Designing a minibinder for NusG

The target is the transcription termination/antitermination protein NusG from Novosphingobium.

Target sequence: MSVSCNTGSSRRDFGAWYVAVTQPRRESMAIENLRRQNFPTFFPRVPQGAARSRSVALAPLFPGYVFVSFCRETHRWQSINGTVGVRTLLGRESRGPARVPRATMDALFSRCPQGVWDSAVGTLQRGDPVKVVSGPLAGASARFDEFLPRERVRILLQCLGGEVEASCSVASIEEML

Starting binder: MSDSAEVGIFLLRPLGKYLGHPSLVEEFVRLVESDDEDSDKEIEKLLKKNSNKVEIIDQLAAFYDELRSQ

Co-folded model of the target and the binder:
Amino acid sequence: MSVSCNTGSSRRDFGAWYVAVTQPRRESMAIENLRRQNFPTFFPRVPQGAARSRSVALAPLFPGYVFVSFCRETHRWQSINGTVGVRTLLGRESRGPARVPRATMDALFSRCPQGVWDSAVGTLQRGDPVKVVSGPLAGASARFDEFLPRERVRILLQCLGGEVEASCSVASIEEML
Amino acid sequence: MSDSAEVGIFLLRPLGKYLGHPSLVEEFVRLVESDDEDSDKEIEKLLKKNSNKVEIIDQLAAFYDELRSQ
């Protein structure tokens, strides 16, 4: 995929992301001031407890760190270090700011489409070992097959003579490591 | 290890936890940080063994590829 610097208002970023280390409890201030300088920012948060998707208090996924996007070759990114609320860009002084790996940013955006972590339902993959922890099949070992509508899953129970399909609530299974 | 790699490791740990694979990420990080003769082979073996975990494996593989290019 080709990446270029751009200034479009509908664009998420300039193709590269970096990390601004904020002063304690100054993330919102840093974000506001970076945005006023036209730097896109990203500050992912997660519901407290991580296992719940209810309307609860949100906590930073990375406390004290704000993602910021700029083109290292063409933007005046050095102004970020002097931004109120920002302590410094993450990186070694002699090498400048450290770029966040692209795959990491893509995963974070995919998982946090509005800046808030979408719950962990999508972490299971076909074939993953799971254990049924509640309901009529509690105690059974199985392999995850696929998600079904209405927060259910299809699993493949391990039986003598093969595997048997069953369905249960997502809440009734846990991943085995 | 590069500055980008250090940032990547820092970010991988919480991601592994929230994606449901914290042990996989810790083993990966252990191998990356050990930097001994067999680490590259063990990393490739770990990634292949877990290839069905597409979301986290894509991140680990991309991180590892970036590490090797430095």
């Amino acid at each position: 995929m080709s990446v270029s610097c751009n200034t479009g208002s509908s664009r998420r970023d300039f193709g590269a992301w970096y990390v601004a280390v904020t002063q304690p409890r100054r993330e919102s201030m840093a974000i506001e001031n970076l945005r006023r300088q036209n730097f896109p920012t990203f500050f992912p948060r997660v519901p407290q407890g991580a296992a719940r998707s209810r309307s609860v208090a949100l906590a930073p996924l990375f406390p004290g760190y704000v993602f910021v996007s700029f083109c290292r070759e063409t933007h005046r990114w050095q102004s970020i270090n002097g931004t109120v609320g920002v302590r410094t860009l993450l990186g070694r002084e002699s090498r400048g700011p450290a770029r966040v790996p692209r795959a990491t940013m893509d995963a974070l955006f995919s998982r946090c489409p509005q800046g808030v972590w979408d719950s962990a339902v999508g972490t299971l993959q076909r074939g993953d070992p799971v254990k049924v922890v509640s309901g009529p099949l509690a105690g059974a070992s199985a392999r995850f097959d696929e998600f079904l509508p209405r927060e259910r899953v299809r699993i493949l129970l391990q039986c003598l003579g093969g595997e048997v399909e069953a369905s249960c609530s997502v809440a009734s299974i846990e991943e085995m490591l | 290890m590069s500055d980008s790699a250090e940032v990547g490791i820092f970010l991988l740990r919480p991601l592994g936890k929230y994606l449901g694979h914290p042990s996989l990420v810790e083993e990966f990080v252990r191998l990356v940080e050990s930097d001994d003769e067999d680490s590259d082979k063990e990393i490739e073996k770990l990634l292949k063994k877990n290839s069905n975990k597409v979301e986290i494996i894509d991140q680990l593989a991309a991180f590892y590829d970036e590490l090797r290019s430095q």

None of these binders has been made or tested, and all the structures and binding effects are computed predictions.

Step 1. The swaps are V7A and E55K. In the starting binder, V7 on helix 1 rests against the target's L90 and V100, and E55 on helix 4 forms a salt bridge with the target's R111. Following these swaps, the target is predicted to be bound less well, so the starting design remains the current lead. The variant has no reliable pose. Alanine probably leaves some hydrophobic surface uncovered, and lysine may repel R111, but either could account for the loss.

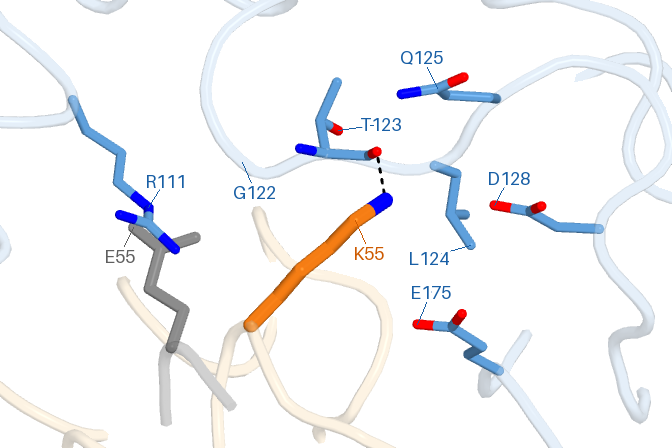
E55K with the target's R111 and G122 to Q125, with the old side chain in gray, the new one in orange and target residues in blue. Dashes in these pictures mark polar contacts in a single prediction; the description keeps to bonds found in a majority of the models.

Step 2. L11H, L15R and Y18L all fall along helix 1. L11 touches the target's F62, F67, V100 and T104, L15 touches its L108 and W117, and Y18 lies against its V46, L61 and W117. The trio is expected to weaken binding greatly and is dropped. No dependable pose emerges. The likely trouble is that two leucines facing greasy surface become polar or charged just as a neighboring aromatic ring disappears.

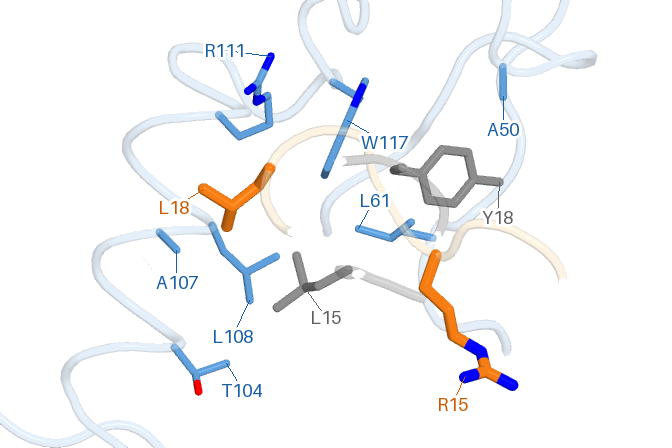
Y18L and L15R, overlaid on the earlier pose, with the target's L61, L108, R111 and W117.

Step 3. E33I changes a helix 2 residue with no steady hold on the target, and K53Q changes a loop residue that only grazes the target's D128 and E175. Benchmarked against the current lead, this variant ranks far higher for predicted binding and takes its place. Neither new side chain makes a lasting contact, but the pose shifts and the binder's D3 now lies against the target's R95. The effect seems indirect, and the contacts do not explain its size.

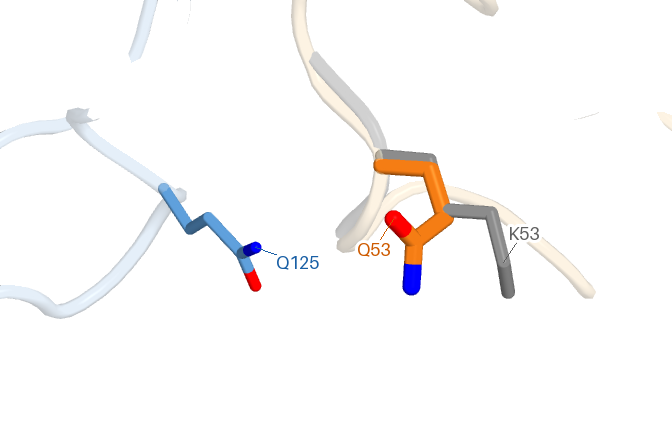
K53Q near the target's Q125, with the old binder overlaid on the new pose.

Step 4. Next come D3S and V54R. D3, at the start of helix 1, lies against the target's R92 and R95 and forms salt bridges with both, while V54 on helix 4 has no regular partner on the target. With these swaps, the target is predicted to be bound far less well than by the current lead, which we keep. S3 still touches R92 but loses both bridges, and R54 finds no stable contact. Serine may hold the arginines poorly, though R54 could equally be disturbing the binder itself.

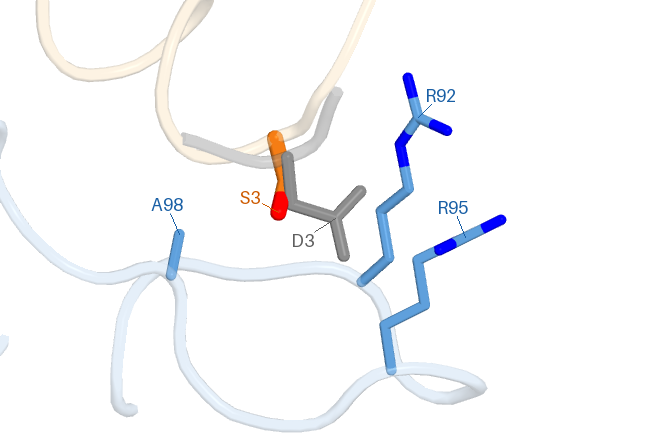
D3S with the target's R92, R95 and A98.

Step 5. This step combines S4L, L11H and L15D on helix 1. S4 hydrogen-bonds to the backbone of the target's R99, L11 sits in the target patch around F62 and F67, and L15 touches the target's W117. The combination is expected to weaken binding sharply, so the current lead stands. The variant cannot be placed with confidence. Leucine has no hydroxyl for the R99 bond, and, as in step 2, polar groups at 11 and 15 are probably costly to bury.

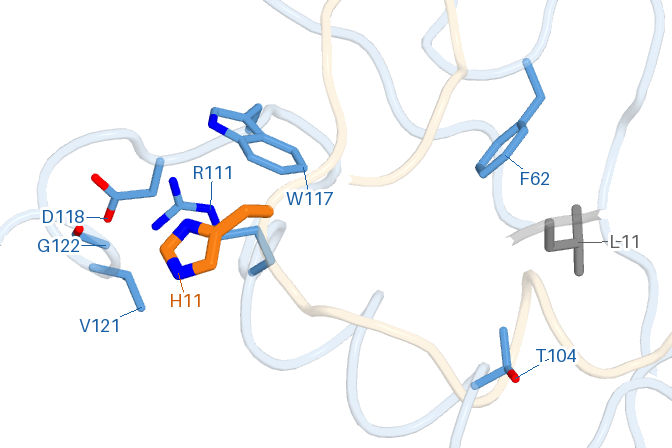
L11H, overlaid on the earlier pose, with the target's F62, T104, R111 and W117.

Step 6. D3K and Y18W alter opposite ends of helix 1, where D3 pairs with the target's R92 and R95 and Y18 covers its V46, L61 and W117. Against the current lead, the variant ranks far lower for predicted binding and is set aside. There is no trustworthy pose to inspect. Lysine brings positive charge to two arginines and tryptophan may be too bulky for the tyrosine's site, but we cannot separate the two.

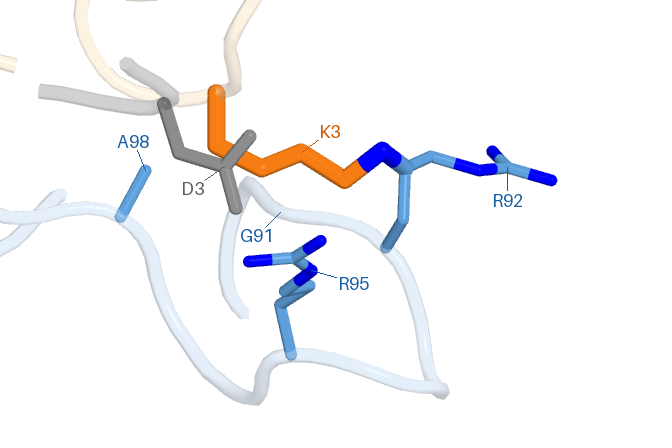
D3K with the target's G91, R92, R95 and A98.

Step 7. The swaps are S4T and E55M, at the residues that hydrogen-bond to the target's R99 backbone and form a salt bridge with its R111, respectively. Following them, the target is predicted to be bound about as well as before, and the current lead is retained. T4 keeps the hydrogen bond and also leans on the target's R99 and P101, while M55 lies against its R111, W117 and S119. The pose shifts, giving the binder's V7, F10 and L15 new partners but separating L11 from the target's T104. The bridge to R111 looks dispensable, perhaps because the added packing makes up for it.

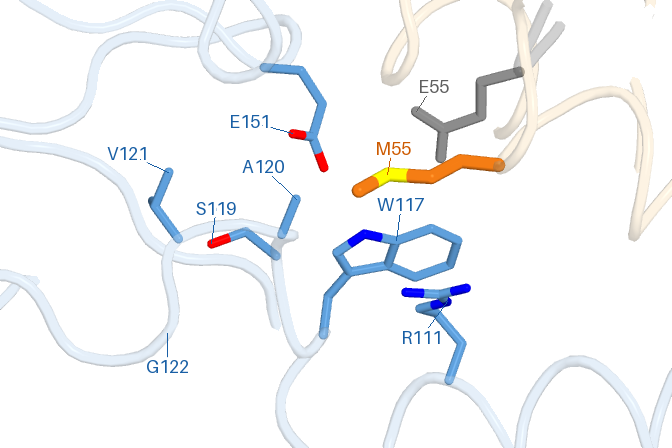
E55M with the target's R111, W117 and S119.

Step 8. L11P and L19F change the helix 1 leucines that meet the target's F62 and F67 patch and its W117, respectively. The pair is expected to weaken binding greatly and is not kept. No convincing pose is found. Proline is the natural suspect, since in mid-helix it removes a backbone hydrogen bond as well as the leucine's reach, although the larger F19 may contribute.

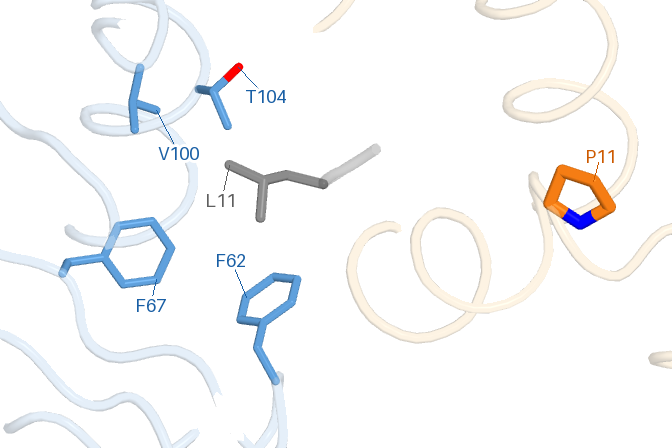
L11P, overlaid on the earlier pose, with the target's F62, F67, V100 and T104.

Step 9. D3W and F10W put two tryptophans on helix 1, replacing the aspartate that pairs with the target's R92 and R95 and the phenylalanine that rests on its Y65. Compared with the current lead, the variant ranks far lower for computed binding, so we discard it. Its placement is uncertain. Position 3 loses its polar grip on the arginines, and either large ring could plausibly keep the helix from seating.

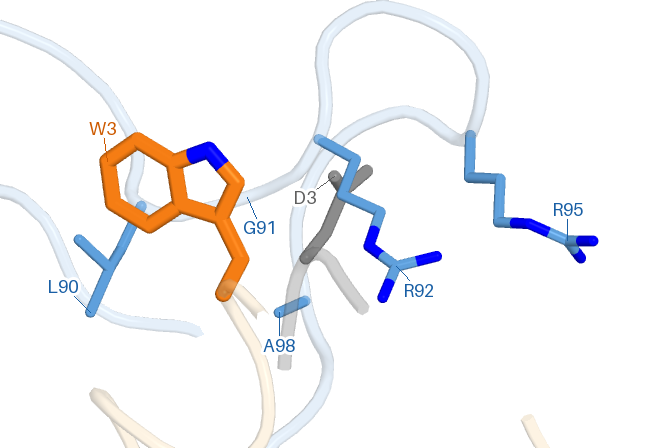
D3W with the target's L90, R92, R95 and A98.

Step 10. Here we have L19M, V54F and E66R. L19 touches the target's W117, and V54 makes no steady contact. E66, on helix 4, forms a salt bridge with the target's R99, lies against its P101 and R102, and hydrogen-bonds to the backbone of its R102 and A103. After these swaps, the target is predicted to be bound far less well, and the current lead stays. The model gives no reliable pose. E66R offers the clearest chemical explanation, since a carboxylate suits the backbone amides at the start of a target helix and arginine cannot accept those bonds. The other two swaps may share the blame.

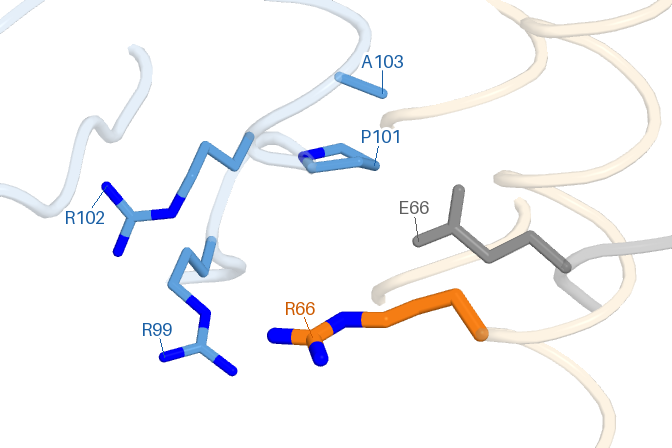
E66R with the target's R99, P101, R102 and A103.

Step 11. D3Q is paired with F63H. D3 bridges to the target's R92 and R95, and F63 on helix 4 rests on its P101. These swaps are expected to weaken binding substantially and are left behind. The pose is again unresolved. Histidine is probably a poorer cover for proline than phenylalanine is, and the longer glutamine may fit the arginines less well than aspartate.

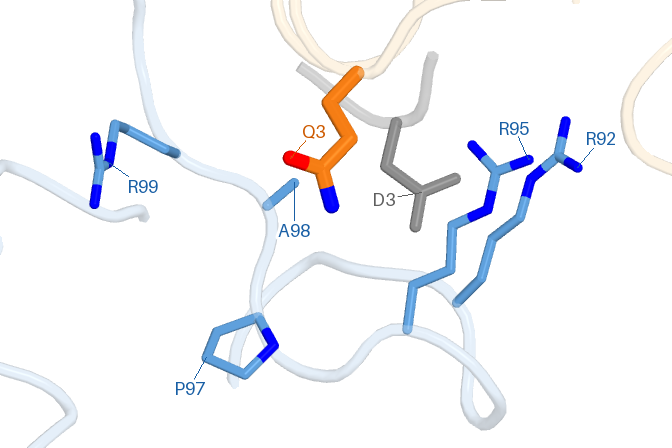
D3Q with the target's R92, R95 and P97 to R99.

Step 12. The swaps are M1I, F10M and Q53K, the last restoring the original lysine. Neither M1 nor Q53 holds the target steadily, while F10 rests on the target's Y65. Benchmarked against the current lead, the variant ranks higher for predicted binding, and all three swaps go forward. I1 and K53 make no lasting contact, but M10 reaches both Y65 and the target's L90. As the pose shifts, the binder's L15 gains the target's L61, and Y18 and E55 hydrogen-bond to its P47 backbone and W117, respectively. The binder's L11 leaves V100 and T104. Flexible methionine may let helix 1 settle better, though it is not tried alone. Glutamine at 53 is apparently not essential.

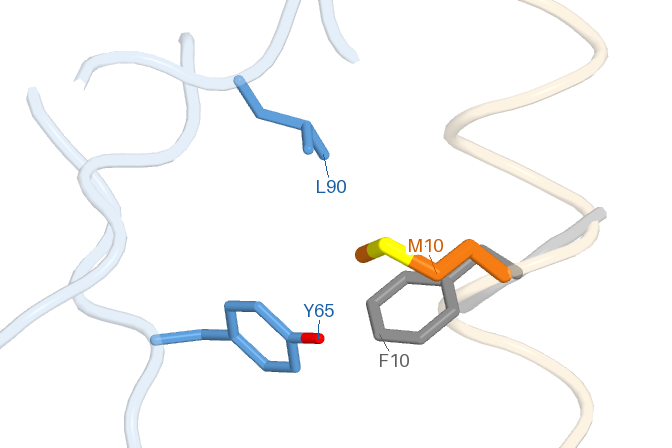
F10M with the target's Y65 and L90.

Step 13. Q59F and A62P both lie on helix 4. Q59 touches the target's A107 and W117 and hydrogen-bonds to the A107 backbone, and A62 touches the target's A103. Following these swaps, the target is predicted to be bound better, making this the current lead. F59 spreads across the target's A107, L108, R111 and W117, while P62 only brushes A103. The binder's L15 picks up the target's F62, although Y18 and E55 lose their recent hydrogen bonds and E55 leaves the target's S119. An aromatic ring filling this largely hydrophobic site is the likelier source of the gain, but the proline's share is unknown.

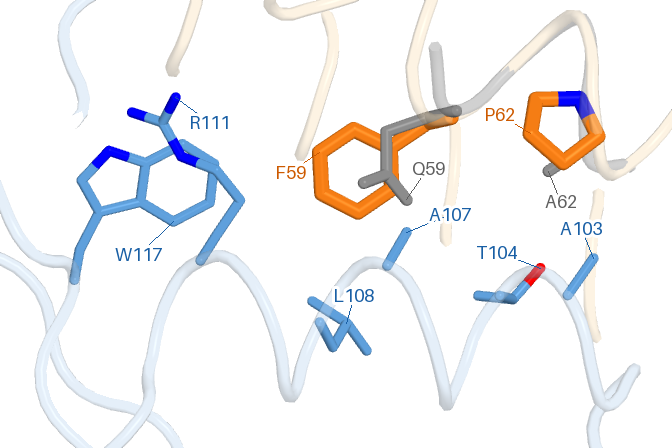
Q59F and A62P with the target's A103, A107, L108, R111 and W117, with the old binder overlaid on the new pose.

Step 14. E6R reverses the charge of a helix 1 residue that forms a salt bridge with the target's R92, and E55D shortens one that now has no steady contact. The pair is expected to leave binding about as it is, so the current lead is unchanged. R6 sits close to the like-charged R92, and D55 remains unengaged. The bridge from position 6 seems to matter little, perhaps because it is exposed to water and the binder's D3 also serves R92.

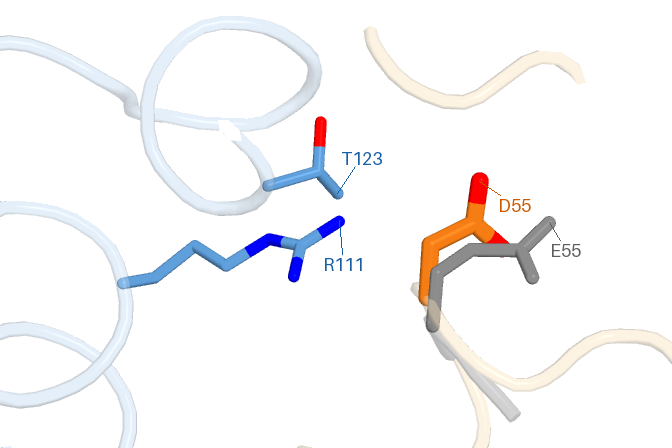
E55D with the target's R111 and T123.

Step 15. D3N and P14E alter helix 1, where D3 bridges to the target's R92 and R95 and P14 touches its F62. Set against the current lead, the variant ranks about equally for predicted binding and is not adopted. N3 lies against R92 and hydrogen-bonds to it, E14 still touches F62, and the binder's L11 regains the target's T104. Charge at position 3 is therefore not indispensable here. Asparagine may suffice because it keeps aspartate's shape, unlike the four earlier replacements, though each of those came with another swap and in an earlier design.

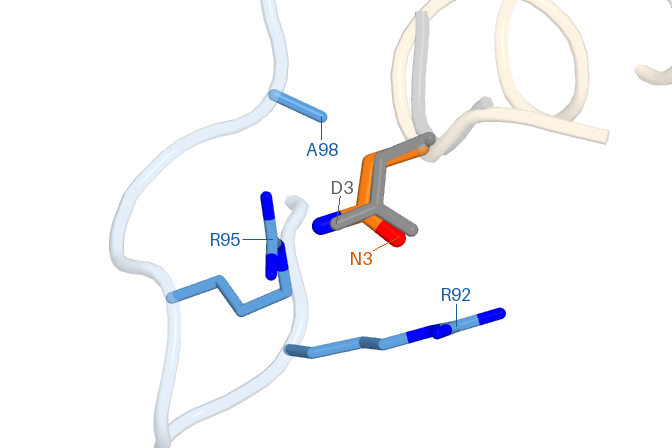
D3N with the target's R92, R95 and A98.

Step 16. The swaps are Y18H and K49R. Y18 covers the target's V46, L61 and W117, while K49 on helix 3 has no regular contact. With these, the target is predicted to be bound about as well as by the current lead, which we retain. H18 keeps all three partners and R49 gains none, while the binder's D3 stops packing against the target's R92. A flat ring of modest size seems to be enough at position 18.

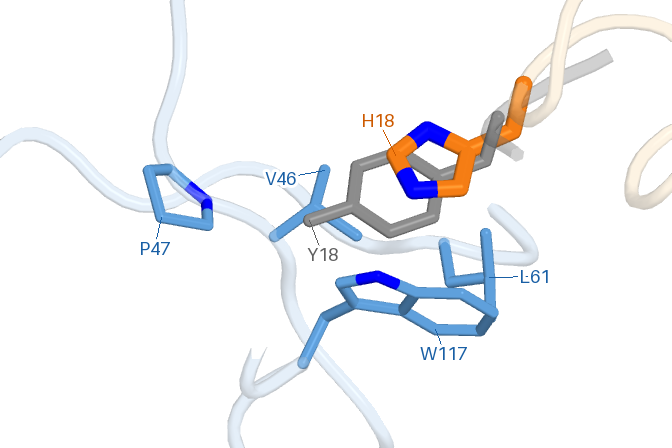
Y18H with the target's V46, P47, L61 and W117.

The best design overall comes from step 13 and carries M1I, F10M, E33I, Q59F and A62P. Its modelled interface is confident, and its predicted binding is far better than that of the start.

Final binder: ISDSAEVGIMLLRPLGKYLGHPSLVEEFVRLVISDDEDSDKEIEKLLKKNSNKVEIIDFLAPFYDELRSQ

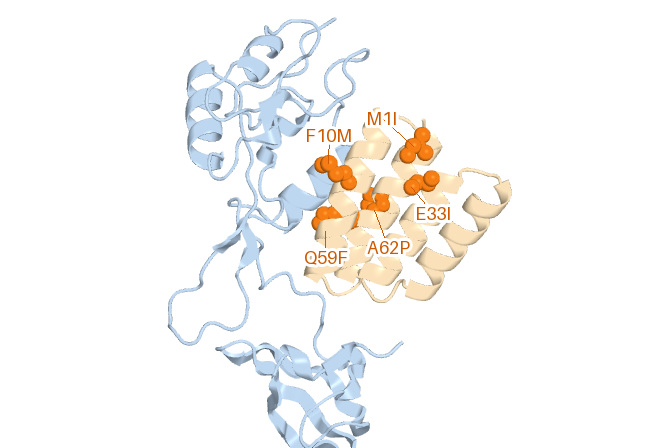
The final complex, with the target in pale blue, the binder in pale orange and the side chains that differ from the start as orange spheres.

For this target, the predictions favor a continuous hydrophobic face on the binder's helix 1. V7 and M10 cover the target's L90, V100 and Y65, L11 meets its F62 and F67, and L15, Y18 and L19 gather around its L61 and W117. Position 18 accepts tyrosine or histidine. On helix 4, the favored arrangement is F59 in the site between the target's A107, L108, R111 and W117, with F63 on the target's P101.

At the edges, the predictions favor aspartate or asparagine at binder position 3 beside the target's R92, serine or threonine at 4 for its R99 backbone, and glutamate at 66 for the backbone of its R102 and A103. Binder positions 6, 14 and 55 look more forgiving, and the large predicted gain in step 3 shows that residues with little or no contact can matter too. The changes to avoid are polar residues at 11 and 15, proline at 11, a smaller side chain at 7, tryptophan at 3, 10 or 18, histidine at 63, and positive charge at 3 or 66. Each was tried only alongside other swaps, so these warnings remain inferences.